# Side-chain swaps in a minibinder for glucose 1-dehydrogenase

The target is glucose 1-dehydrogenase from Actinomycetes.

Target sequence: MAEFEGKTVLITGGGSGIGLATARVLVGSGASVVLAGRRADRVDAAAKELDPAGERVLAVAADVSRTEDVEELTAAIRNRFGRLDGAFVNAGIAFSALSSDVREDDFDRVFGVNVKGAFFTVQQAVSLFDDGGSIVLNGTCLTHRGMGFASVYAATKAAATNLARSLASELAPRGIRVNSVSPGFIRTDMLDEIAPTEQAKAGIRAMVPLDRLGRPEEVAAAVAFLLSPAAAYITGQDLGVDGGLTSSIPMAAPAGP

The site spans several of its loops and helices, with nonpolar residues such as Leu98, Phe149, Met190 and Ile194 alongside charged ones such as Arg38, Arg39 and Asp106.

The starting minibinder has 85 residues: GEKERIVERLRNPIRAAARAKGKSQEEVDALVAEIDAQVELSAELDDEDYRDFFGDGEGFLMPHLLLANPTLENVRNFFRALRNF

Each round makes one swap in the best design so far and ranks the variant against it. All structures and binding outcomes here are computed predictions, and none comes from an assay.

## Round 1: E58D

Glu58, in the binder's fourth helix, rests against the target's Gly17 and Thr188. Is shortening it with E58D harmful or helpful?

Helpful, the prediction says, and the swap is kept. Asp58 touches the target's Gly17 and Ile18 and hydrogen-bonds to the Ile18 backbone. In this pose, the shorter side chain may place its carboxylate better.

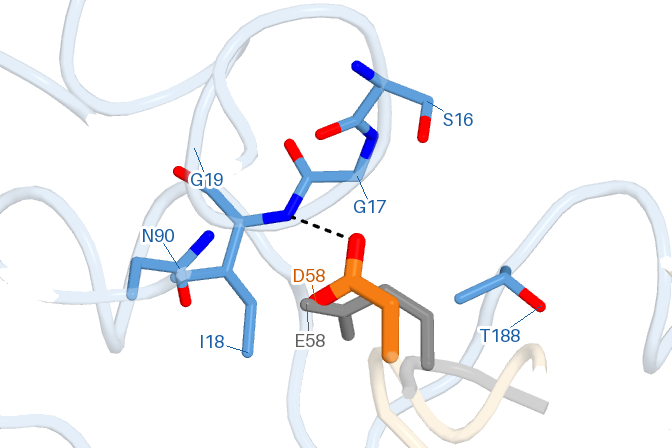
E58D, with the old side chain gray, the new one orange, and target residues including Gly17, Ile18 and Thr188 blue. Each close-up shows one of several predicted models, with close polar atoms joined by dashes; some don't hold up in repeat predictions, and the text doesn't count them.

## Round 2: E2Y

In the binder's first helix, Glu2 grazes the target's Arg109. Does E2Y help, hurt or make no difference?

It hurts predicted binding, so Glu2 stays. Tyr2 only brushes the target's Asp106, and the binder's Asn12 loses its hydrogen bond to target Asp101. The swap probably gives up a useful charge without finding a surface for the ring.

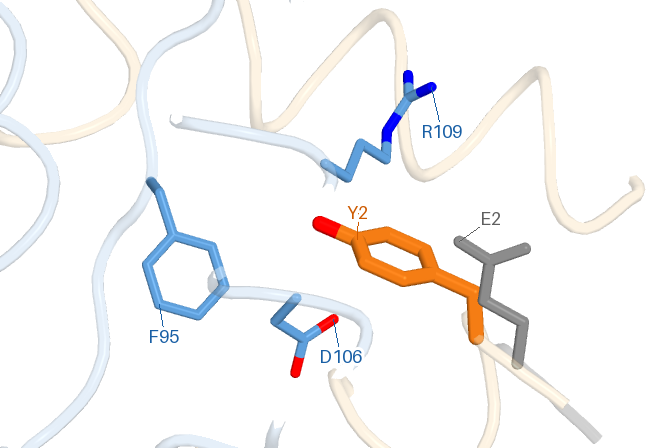
E2Y beside target Phe95, Asp106 and Arg109.

## Round 3: P63T

Pro63 sits in the binder's fourth helix, against the target's Ser96. Does the P63T variant retain less predicted affinity than the best design so far?

No, it is predicted to hold far more, and it is carried forward. Thr63 itself hardly reaches Ser96, but the pose shifts. The binder's Ala16, Asp58 and Phe60 gain contacts with target Phe149, Thr188 and Ala94, respectively, while some others are lost. Proline lacks the amide hydrogen that helices use for bonding, so removing it may let this helix settle better.

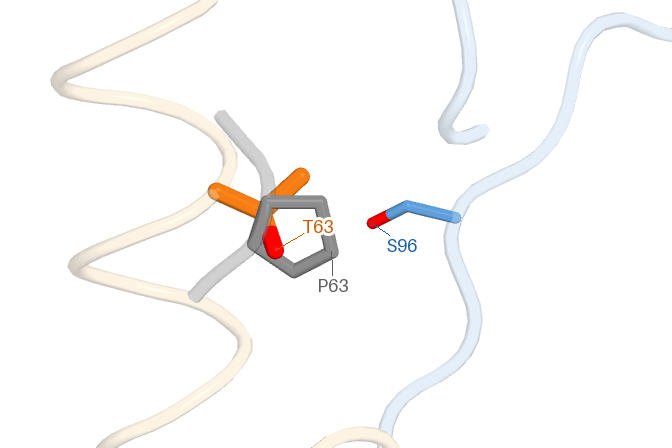
P63T beside target Ser96.

## Round 4: N74D

Asn74, in the binder's fifth helix, touches the target's Ala200 and hydrogen-bonds to its backbone. Where does N74D land relative to the best design so far?

About level in the model, so Asn74 stays. Asp74 bonds to the target's Thr197 instead, while the binder's Glu73 loses its own bond there. Gains and losses seem to cancel.

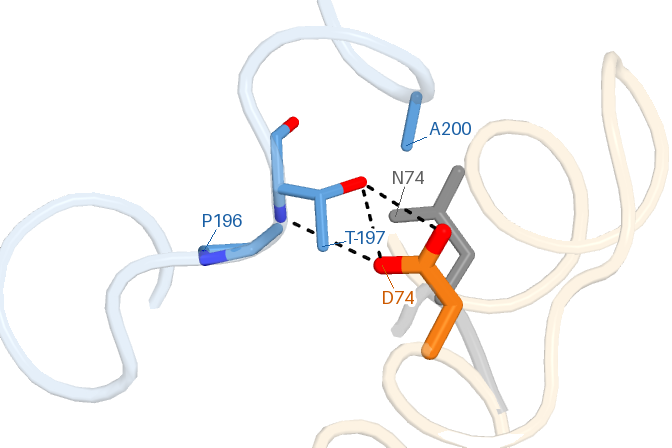
N74D near target Pro196, Thr197 and Ala200.

## Round 5: D58H

The binder's Asp58 now touches and hydrogen-bonds to the target's Thr188. What happens to predicted affinity with D58H?

It falls, and the swap is dropped. His58 keeps that bond and reaches target Met190, but the binder's Asn69 and Glu73 lose hydrogen bonds. The ring may disturb the fit, or the position may prefer a negative charge.

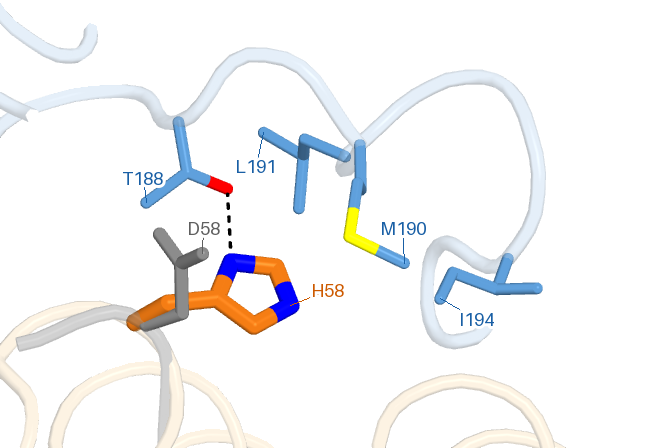
D58H near target Thr188, Met190, Leu191 and Ile194.

## Round 6: D52E

Asp52, in the binder's third helix, forms salt bridges with the target's Arg38 and Arg39. Does D52E do harm or good?

Neither, by the prediction, so Asp52 remains. Glu52 makes the same bridges, presumably because the flexible arginines accommodate an acid of either length.

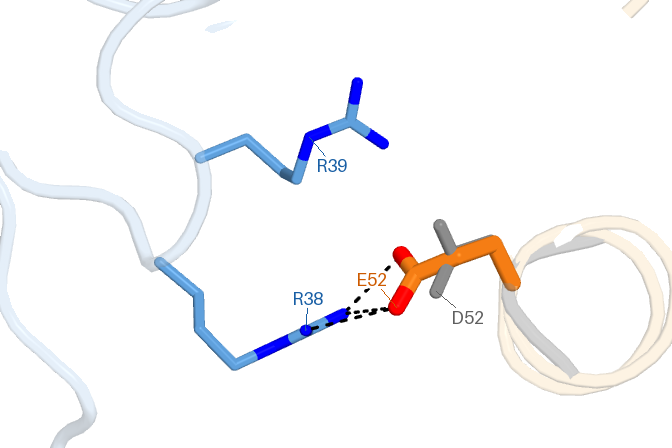
D52E beside target Arg38 and Arg39.

## Round 7: N69R

From a binder loop, Asn69 hydrogen-bonds to the backbone of the target's Gln199. Would you rate N69R helpful, harmful or neutral?

It is computed to be roughly neutral and is set aside. Arg69 keeps the bond and lies against target Gln199, Ala200 and Pro257. The cost of ordering a long side chain may offset the added contact.

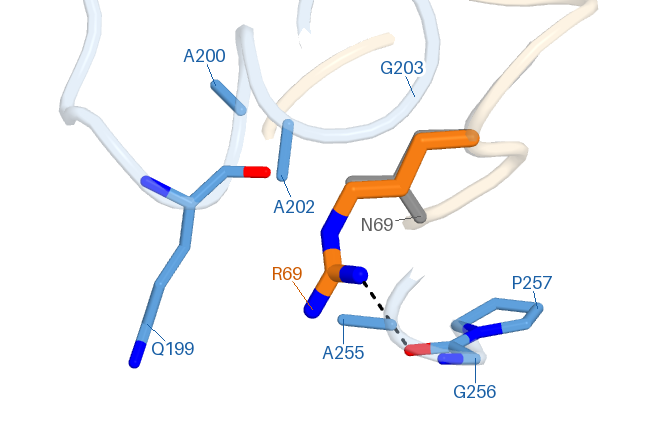
N69R near target Gln199, Ala200 and Pro257.

## Round 8: F85H

The binder's last residue, Phe85, leans on the target's Arg42 and Met190. Does F85H leave the binder with less predicted affinity?

No, about the same, and Phe85 stays. His85 only skims those two residues, which suggests that close packing at this end contributes little.

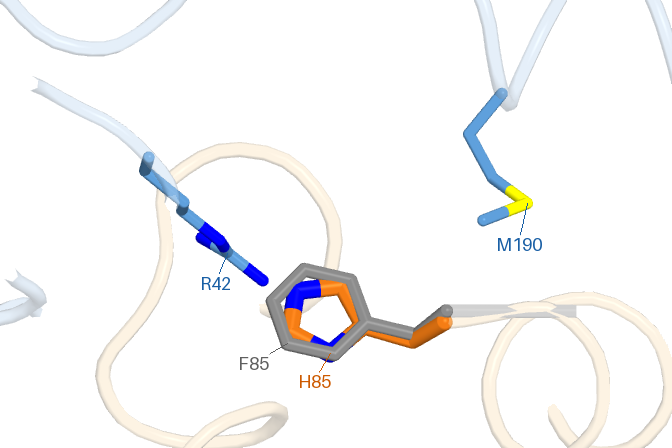
F85H beside target Arg42 and Met190.

## Round 9: P13L

Pro13, in the binder's first helix, contacts the target's Ala97 and Phe149. Where does P13L rank against the best design so far?

Above it in the prediction, so the swap is kept. Leu13 holds both contacts and adds target Ser96 and Leu98. A larger nonpolar side chain likely fills this patch better, and leucine also suits a helix better than proline does.

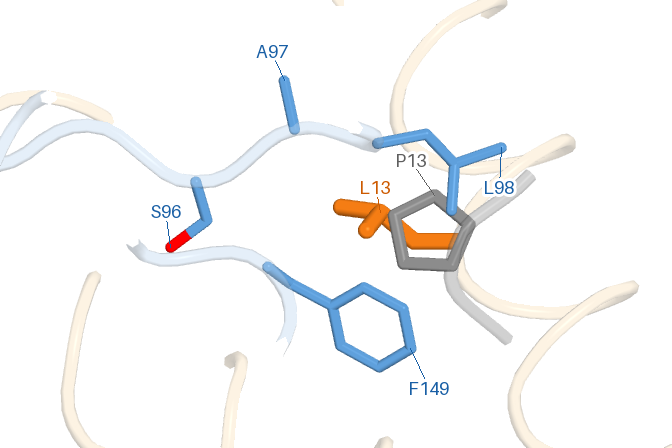
P13L beside target Ser96, Ala97, Leu98 and Phe149.

## Round 10: T63K

The binder's Thr63 makes only glancing contact with the target's Ser96. How does modelled affinity respond to T63K?

It drops, so Thr63 stays. Lys63 hydrogen-bonds to both the side chain and backbone of Ser96, while the binder's Leu13 loses touch with that serine. The new bonds may not repay the cost of fitting a long, charged residue here.

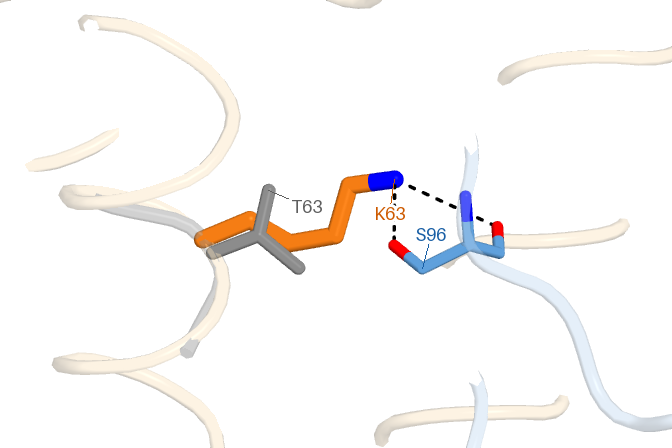
T63K beside target Ser96.

## Round 11: D58E

The binder's Asp58 lies against the target's Thr188. Is restoring glutamate with D58E helpful or harmful?

Neither, according to the model, and Asp58 is retained. Glu58 touches the same threonine. Aspartate's advantage in round 1 may have depended on the earlier pose, since either acid now serves.

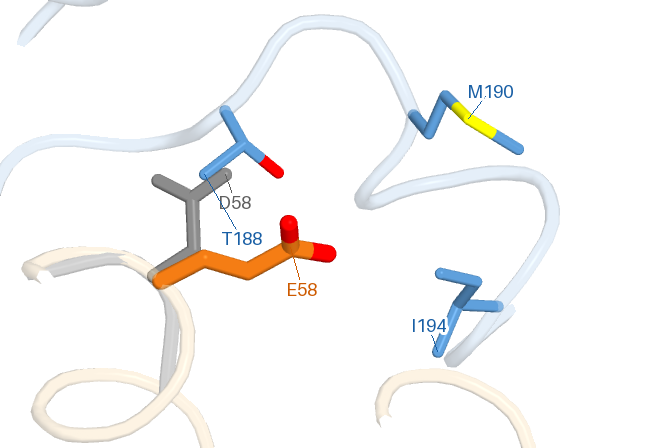
D58E near target Thr188, Met190 and Ile194.

## Round 12: F54I

Phe54, in the binder's third helix, just reaches the target's Ala94. Does F54I help, hurt or change little?

The prediction changes little, so Phe54 remains. Ile54 is similarly peripheral, and probably neither side chain does much at the interface.

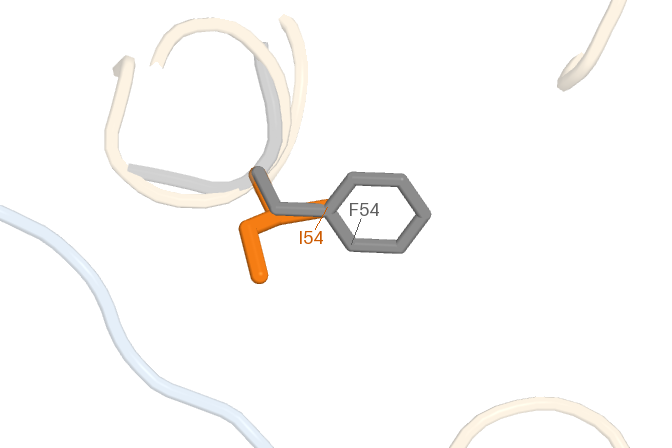
F54I, with no target residue close enough to be drawn.

## Round 13: R5H

Arg5, in the binder's first helix, lies against the target's Arg103, bringing two positive charges together. Does the R5H variant give up any predicted affinity?

No, it retains about the same, and Arg5 stays. His5 keeps the contact, avoids the like-charge pairing and hydrogen-bonds to Arg103. These contacts do not explain the lack of a gain.

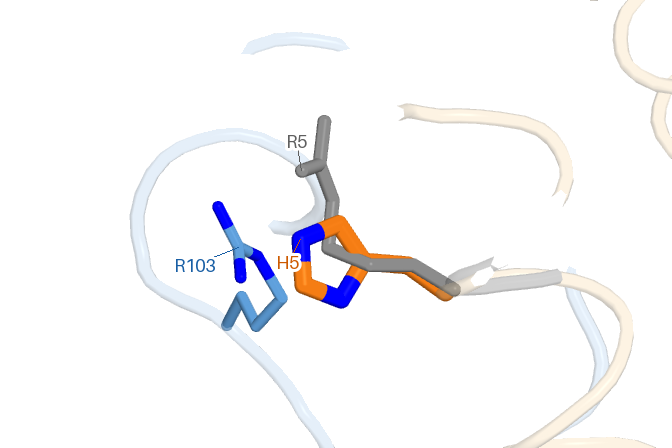
R5H beside target Arg103.

## Round 14: F60L

Phe60, in the binder's fourth helix, nestles among the target's Ala94, Leu142, Met147, Ala150 and Tyr153. Where does F60L stand against the best design so far?

Below it in the prediction, so Phe60 is kept. Of those partners, Leu60 reaches only Ala94 and Tyr153, and the binder's His64 loses its hydrogen bond to target Ser96. Leucine appears too small for this largely nonpolar pocket.

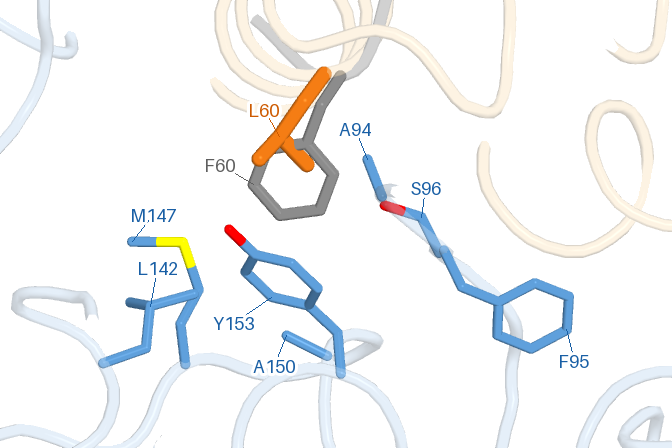
F60L among target Ala94, Leu142, Met147, Ala150 and Tyr153.

## Round 15: N77Y

Asn77, in the binder's fifth helix, touches the target's Ile194. What becomes of computed affinity with N77Y?

It holds about steady, and the swap is not adopted. Tyr77 adds contacts with target Pro196 and Ala200 and bonds to the Thr197 backbone. Why the wider contact brings no benefit is unclear.

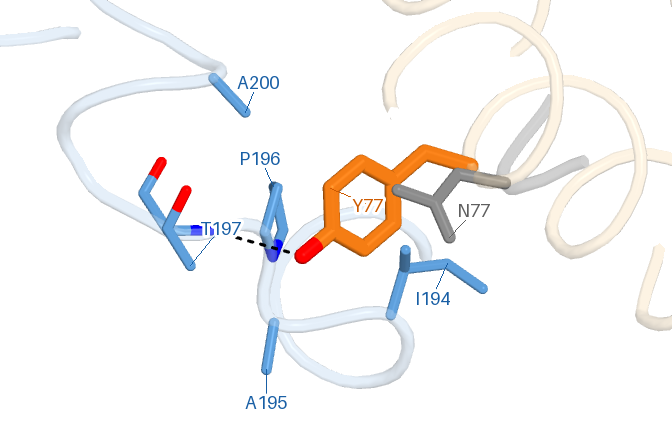
N77Y near target Ile194, Pro196, Thr197 and Ala200.

## Round 16: L13K

The binder's Leu13 covers the target's Ser96, Ala97, Leu98 and Phe149. Is L13K harmful or helpful?

Harmful, the model suggests, so Leu13 stays. Lys13 hydrogen-bonds to Ser96, but both it and the binder's Asn12 lose contact with Leu98. This mostly nonpolar patch probably prefers a hydrophobic partner to a charged one.

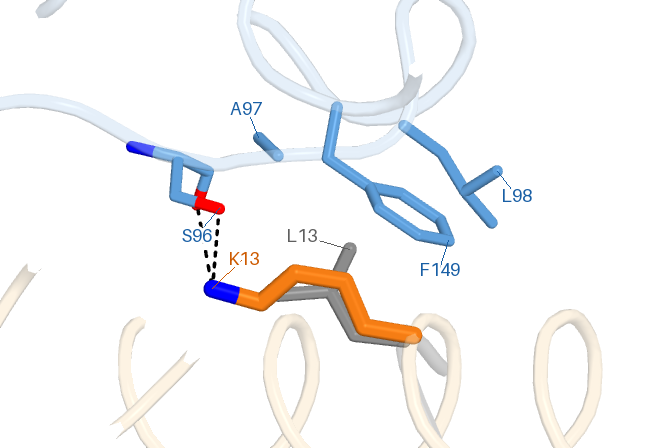
L13K beside target Ser96, Ala97, Leu98 and Phe149.

## The best design and what the target wants

The overall best carries P13L, E58D and P63T, and is predicted to bind far better than the start, with a confidently modelled interface.

Final sequence: GEKERIVERLRNLIRAAARAKGKSQEEVDALVAEIDAQVELSAELDDEDYRDFFGDGDGFLMTHLLLANPTLENVRNFFRALRNF

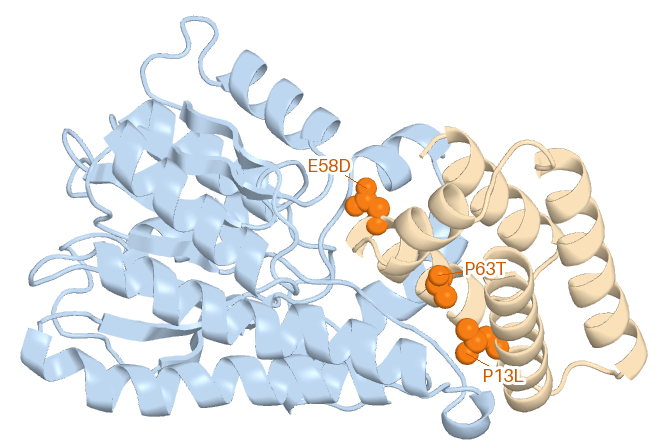
The final complex, with the target pale blue, the binder pale orange and the side chains that differ from the start as orange spheres.

The predictions favor two nonpolar anchors on the binder: leucine at position 13, against target Leu98 and Phe149, and phenylalanine at 60, in the pocket lined by target Leu142, Met147 and Tyr153. At binder position 63 they favor threonine, which gives the largest gain despite scant direct contact. Either acid serves at 52, facing target Arg38 and Arg39, and in the final pose at 58, beside target Thr188. Binder positions 5, 54, 69, 74, 77 and 85 tolerate the one alternative tried at each.

The predictions argue against proline or lysine at binder positions 13 and 63, leucine at 60, histidine at 58 and tyrosine at 2. Around target Ser96 especially, they favor uncharged side chains that fit over charged ones that add hydrogen bonds.